# Fitting a helical minibinder to a Flavobacteriales cupin

A helix that binds across β-strands must fit its ridges of side chains to a broad surface, covering nonpolar groups without stranding polar ones away from water. This cupin from Flavobacteriales poses that problem with aromatic and aliphatic strands bordered by loops that carry charges. The binder is a 66-residue protein of two helices. All structures and outcomes here are computed predictions, not measurements.

Target sequence: MSELENTTDNFKVGEQLVLENNEFKIWTIHLAAGESMPFHTHSKRYFWTALSAGKSISYYNDGSVLETQYEVNDVKYFSDLSDANFFTHNLENTGSTELIFMTVEFLKELDVENI

Starting binder: MELRDQKREVLEMEDIVVLLRTIHEVRVARYGAEHEHTQALKAALDRHERYYAAGARRFEERVRRQ

The two are predicted to dock like this:
Amino acid sequence: MSELENTTDNFKVGEQLVLENNEFKIWTIHLAAGESMPFHTHSKRYFWTALSAGKSISYYNDGSVLETQYEVNDVKYFSDLSDANFFTHNLENTGSTELIFMTVEFLKELDVENI
Amino acid sequence: MELRDQKREVLEMEDIVVLLRTIHEVRVARYGAEHEHTQALKAALDRHERYYAAGARRFEERVRRQ
Repeated sequence: MSELENTTDNFKVGEQLVLENNEFKIWTIHLAAGESMPFHTHSKRYFWTALSAGKSISYYNDGSVLETQYEVNDVKYFSDLSDANFFTHNLENTGSTELIFMTVEFLKELDVENI
Repeated sequence: MELRDQKREVLEMEDIVVLLRTIHEVRVARYGAEHEHTQALKAALDRHERYYAAGARRFEERVRRQ
């Protein structure tokens, strides 16, 4: 059956949730060579840091494809995400070694309109 | 600069402080507090904490004048 029917409703952006408070969630990801995370949706500001070098491919729900290479200590920050600006993608480890990430989601929206 | 743009900049400065604190903790765990990369990250964190505090103060002062 269609695996895409419920993928936009999957907000599990890591494998293990290791901390949650009112401000943020912290997730870890450990992908063995050839393993994948299922499609999931990022609708909150977040960043990740790579704890291993490696490479991945991600398929997006808009049909686009992104290949990424990582070095240890790489960081990426996504500041422009919201309920109105989100994306859904998977993550496949295309390398020969384990991919390890820590991902931090910011739970509060940026309230730029209320001054 | 518009007030909403200035507010966004301040809110993003706060995100960057959280990011730097988190990564600093990771680097301490991996390399130790005295490692060159950990020390450099600590310096960046300290600078950004000051930038955030100053930016937040300037924004609050501007809003008070409204």

At the start, the binder's first helix supplies most of the interface. Its early turns meet the target's C-terminal loop, from L110 to I115, and its later turns cross the strands.

## 1. D5→E, V26→L and H37→N

Binder V26 rests on target M102, while D5 and H37 have no steady partner. Per the model, these changes probably boost affinity, and all are carried forward.

L26 still meets M102. Binder R8 gains a salt bridge to target D80, and R27 loses its hydrogen bond to target N73. The larger leucine may fill space better, but its effect is not isolated.

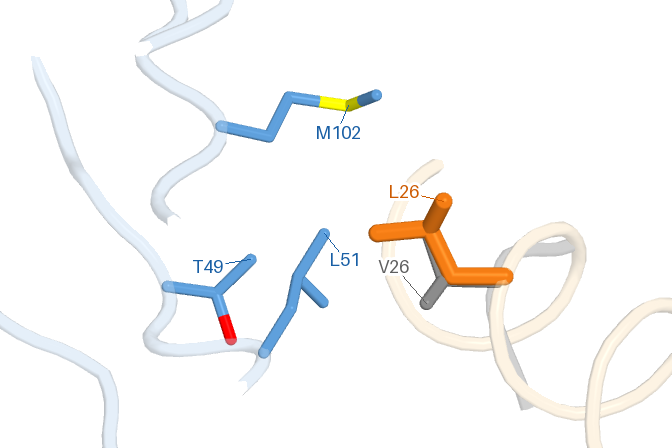
V26→L near target T49, L51 and M102, with the old side chain gray, the new one orange and target residues blue. Only one of the repeated predictions is pictured each time, with dashes for its possible hydrogen bonds; some don't hold up in repeat predictions, and the text doesn't count them.

## 2. L11→Y and R27→E

Binder L11 touches target L110, and R27 touches target N73. Under these changes, the interface is predicted to become much weaker, so neither is kept.

No reliable pose emerges. Crowding by tyrosine and the reversal of charge are both possible causes.

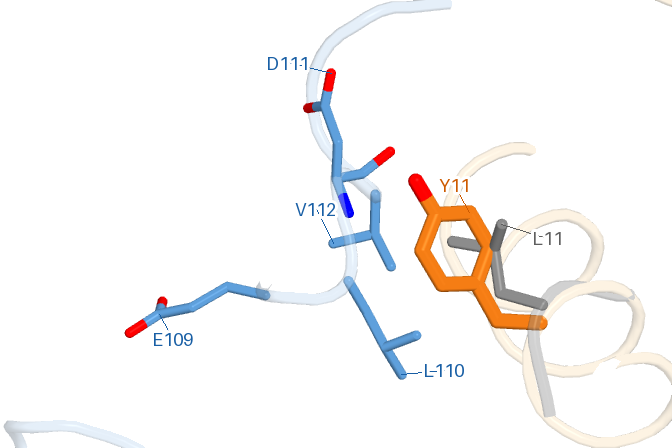
L11→Y laid onto the earlier pose, near target E109, L110, D111 and V112.

## 3. K7→H, R8→F and D15→M

Binder K7 hydrogen-bonds to the target backbone at D111 and N114, while R8 and D15 pair with target D80 and R45. This variant is expected to fall far short of the best design so far.

The model cannot place it confidently. Removing both salt bridges is a plausible reason.

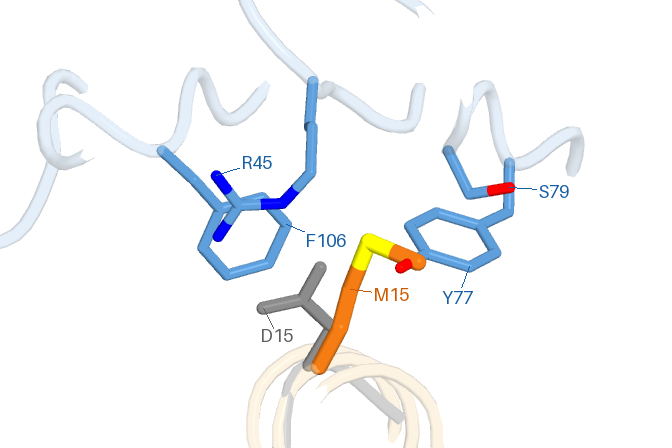
D15→M laid onto the earlier pose, near target R45, Y77, S79 and F106.

## 4. E12→T, R30→L and Y31→S

Binder E12, R30 and Y31 hydrogen-bond to target S79, the L51 backbone and N73, respectively. Per the model, replacing them probably lowers affinity sharply.

The pose becomes uncertain. Leucine's side chain cannot hydrogen-bond, and threonine and serine may be too short to reach.

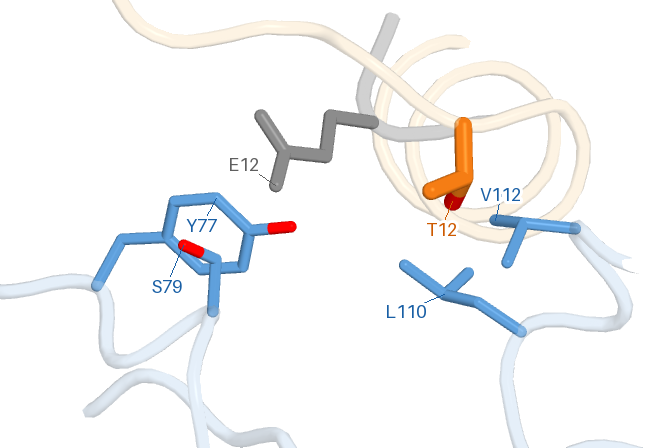
E12→T laid onto the earlier pose, near target Y77, S79, L110 and V112.

## 5. I23→Y and V63→W

Binder I23 lies against target T49 and V75, and V63, on the second helix, against target I115. Under these changes, the modelled interface becomes far weaker.

No dependable arrangement is found, perhaps because one or both rings are too bulky.

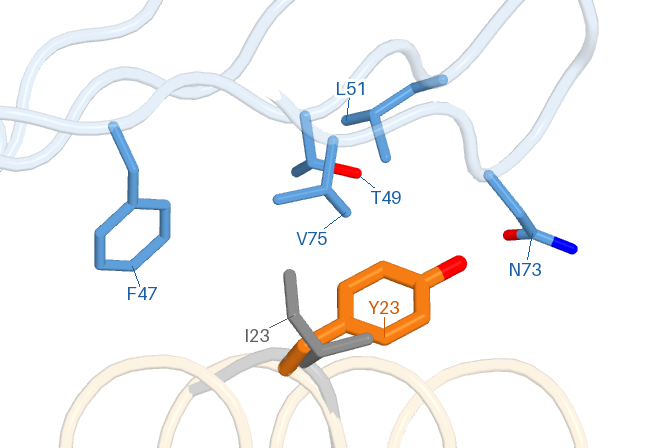
I23→Y laid onto the earlier pose, near target F47, T49, L51, N73 and V75.

## 6. L19→G

Binder L19, midway along the first helix, presses on target F47 and V75. Given glycine there, the variant is expected to far surpass the best design so far, and G19 is carried forward.

Glycine only grazes target F47 and V104, and the binder shifts. Its I16 reaches F47 and its E12 reaches target Y77, although R8 loses its bonds to target S79 and D80. Glycine usually destabilizes a helix, but here it probably removes an obstruction and lets neighboring residues settle onto the strands.

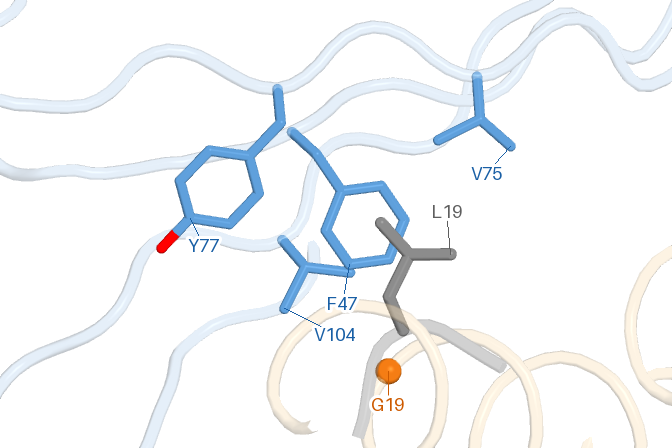
L19→G near target F47, V75, Y77 and V104.

## 7. D15→F and A40→N

Binder D15 forms a salt bridge with target R45 and a hydrogen bond with Y77, while the A40 backbone bonds to target N73. Per the model, these changes probably lower affinity greatly.

N40 keeps its backbone bond and adds target V72. F15 touches target F106 and L110 but loses both polar links, which is the likelier cost.

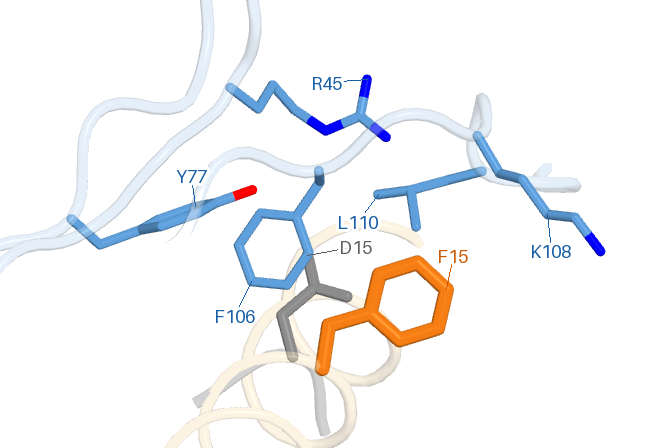
D15→F near target R45, Y77, F106, K108 and L110.

## 8. T22→A and I23→M

In the shifted pose, binder T22 meets target L19, F24 and I26, and I23 meets target I26 and M102. Under these changes, the predicted interface is neither stronger nor weaker, and they are not kept.

A22 retains only F24, while M23 extends to target F47, T49, T103 and V104. Loss and gain may cancel.

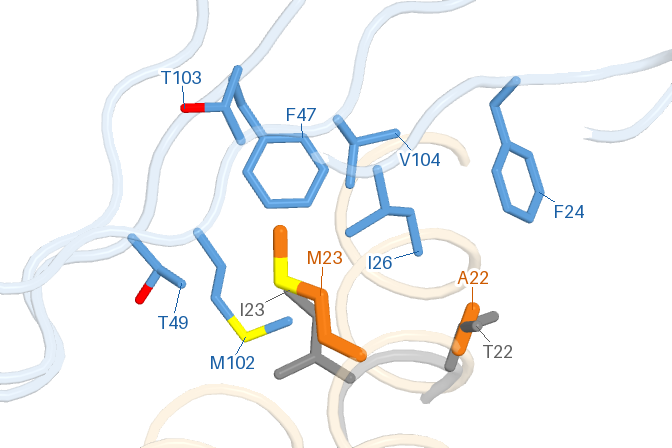
I23→M and T22→A near target F24, I26, F47, M102 and V104.

## 9. R4→W, R8→V and I16→Y

Binder R4 pairs with target E113, R8 touches target V112, and I16 sits among target F47, V75 and Y77. Given these changes, binding is expected to fall far below that of the best design so far.

With no trustworthy pose, the cause is unclear, though either new aromatic ring might disrupt the fit.

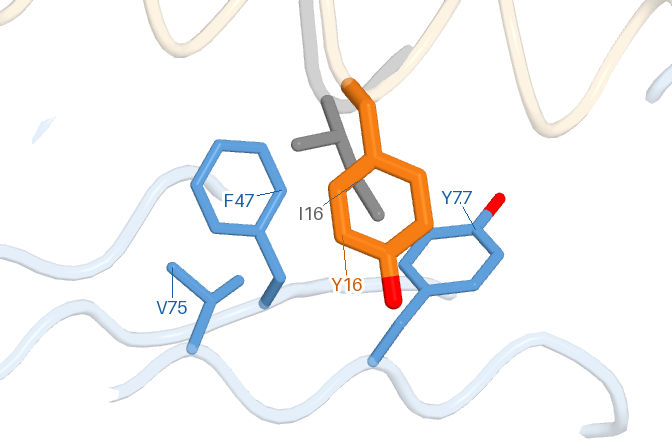
I16→Y near target F47, V75 and Y77.

## 10. R8→I and R27→S

Binder R8 leans on target V112, and R27 just brushes target L51. Per the model, these changes probably leave affinity about the same, and they are set aside.

I8 keeps the V112 contact, and S27 has no steady partner. Neither arginine's charge seems essential in this pose.

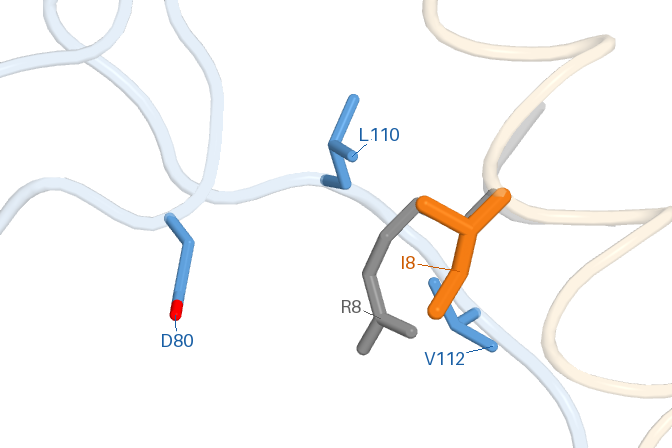
R8→I near target D80, L110 and V112.

## 11. D15→E and I16→K

Binder D15 bonds to target R45 and Y77, and I16 contacts target F47, V75 and Y77. Under these changes, the computed interface is about equally strong, so the best design so far stands.

E15 preserves both polar links, suggesting that the carboxylate matters more than side-chain length. K16 keeps only Y77, with no evident net penalty.

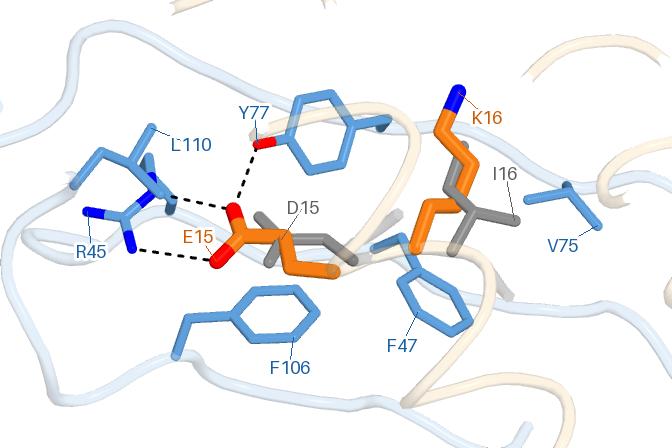
D15→E and I16→K near target R45, F47, V75, Y77 and F106.

## 12. E12→D, I16→Q and L20→I

Binder E12 touches target Y77, I16 spans target F47, V75 and Y77, and L20 covers target F47 and T49. The variant is expected to bind far less well than the best design so far.

Q16 retains only Y77, and I20 only F47. D12 now bonds to target R45 and S79, while binder D15 loses Y77 and binder R8 approaches the like charge of R45. A disturbed polar network may compound the thinner packing.

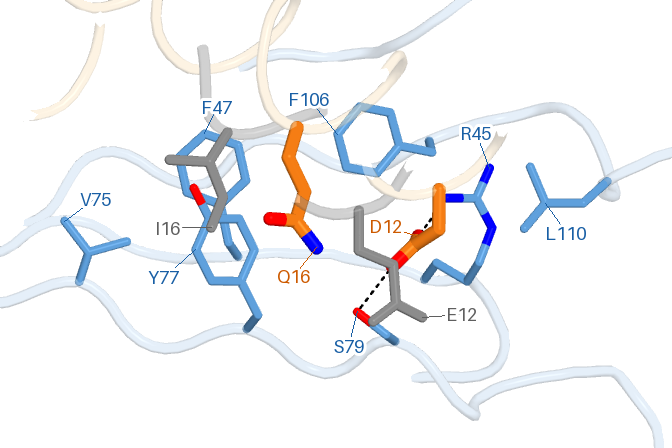
I16→Q and E12→D near target R45, F47, V75, Y77 and S79.

## 13. K7→Y

Binder K7 bonds to the target backbone at D111 and N114 and touches V112. Per the model, tyrosine probably makes little difference to affinity, and lysine stays.

Y7 gives up the hydrogen bonds but lies against target V112 and I115, apparently an even trade.

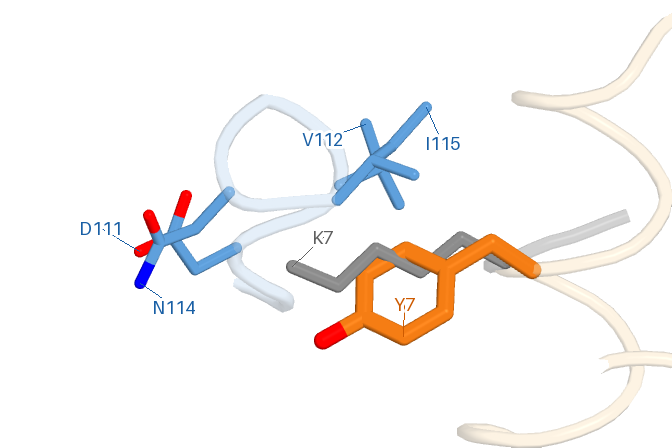
K7→Y near target D111, V112, N114 and I115.

## 14. D15→P and I23→L

Binder D15 engages target R45 and Y77, and I23 rests on target I26 and M102. Under these changes, the interface is predicted to become much weaker.

L23 adds target F47 and V104, but P15 touches only target F106. The missing carboxylate is again a likely cause, and proline may also distort the helix.

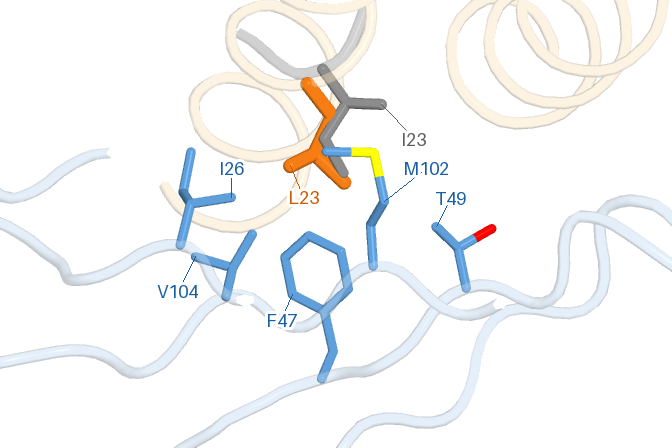
I23→L near target I26, F47, T49, M102 and V104.

## 15. R27→Y and N37→H

Binder R27 skims target L51, and N37, on the second helix, has no steady contact. Given these changes, the variant is expected to surpass the best design so far in binding, and both are carried forward.

Y27 lies on target L51 and M102, and the restored H37 joins binder L41 against L51. Better burial of this nonpolar patch probably helps, though neither change can be credited alone.

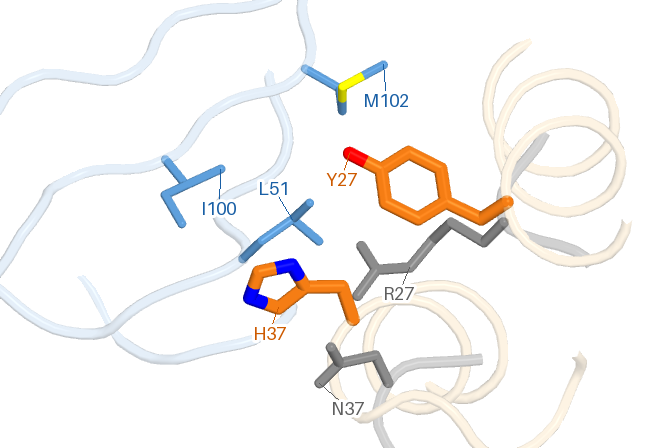
R27→Y and N37→H near target L51, I100 and M102.

## 16. A43→G and F59→R

On the second helix, binder A43 and F59 make only glancing contact with target N73 and I115, respectively. Per the model, replacing them probably lowers affinity severely.

G43 still grazes N73, and R59 has no steady partner, which explains little. Binder R4 and K7 lose their polar links to the target's C-terminal loop, possibly because the changes unsettle the binder's own fold.

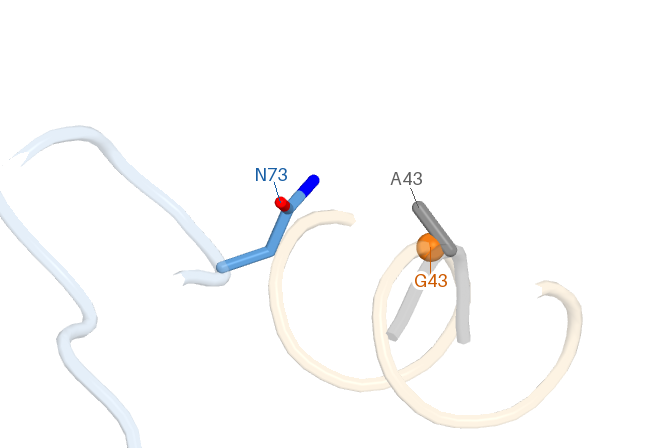
A43→G near target N73.

## 17. K7→H

Binder K7 still bonds to the target backbone at D111 and N114. Under this change, the modelled interface is neither stronger nor weaker, so K7 remains.

H7 bonds to the backbone of target V112 and touches V112 and I115. The loop seems able to accommodate several kinds of side chain here.

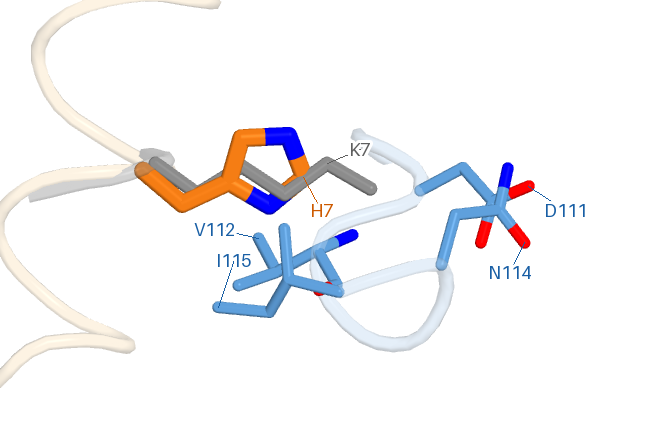
K7→H near target D111, V112, N114 and I115.

## 18. D15→E, L20→G and V63→I

Binder D15 bonds to target R45 and Y77, L20 covers target F47 and T49, and V63 scarcely reaches target I115. Given these changes, the variant is expected to fall short of the best design so far.

E15 keeps both bonds and I63 rests on I115, but G20 retains only a faint contact with F47. Since E15 is tolerated in variant 11, the missing leucine is the likeliest cause.

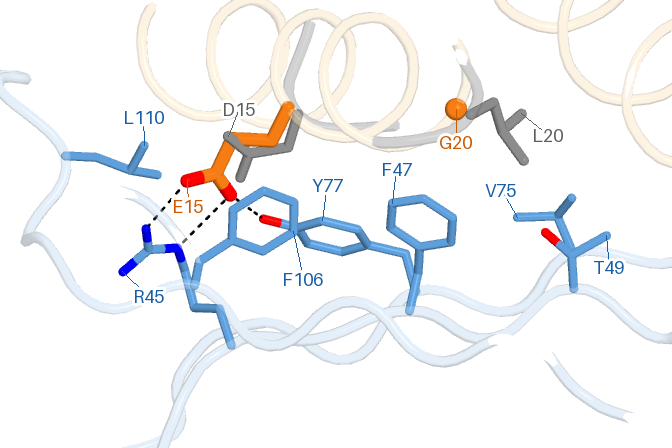
D15→E and L20→G near target R45, F47, T49, Y77 and F106.

## What this target wants from a binder

The best design overall is variant 15, which carries D5→E, L19→G, V26→L and R27→Y. Its interface is confidently modelled, and it is predicted to bind far better than the start.

Final binder: MELREQKREVLEMEDIVVGLRTIHELYVARYGAEHEHTQALKAALDRHERYYAAGARRFEERVRRQ

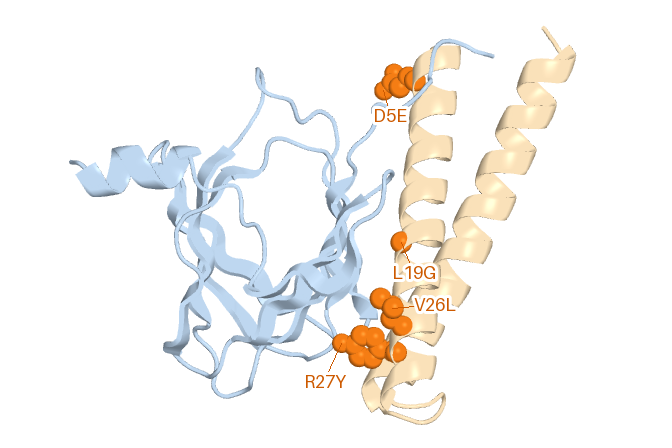
The final complex, with the target pale blue, the binder pale orange and side chains that differ from the start as orange spheres.

The predictions favor a helix with minimal bulk at binder position 19, where glycine gives the only gain traced to a single change. Around it, binder I16, L20 and I23 supply aliphatic surface to target I26, F47, T49, V75, M102 and V104. Farther along, binder L26 meets target L19, and the rings of Y27 and H37 cover target L51.

They also favor aspartate or glutamate at binder position 15, to engage target R45 and Y77. Binder positions 7 and 8, facing the C-terminal loop, appear more forgiving.

The cautions come from combined changes and are less certain. The predictions argue against removing the carboxylate at binder position 15, stripping the side chain from position 20, introducing several bulky aromatics at once, or disturbing second-helix residues that may support the fold.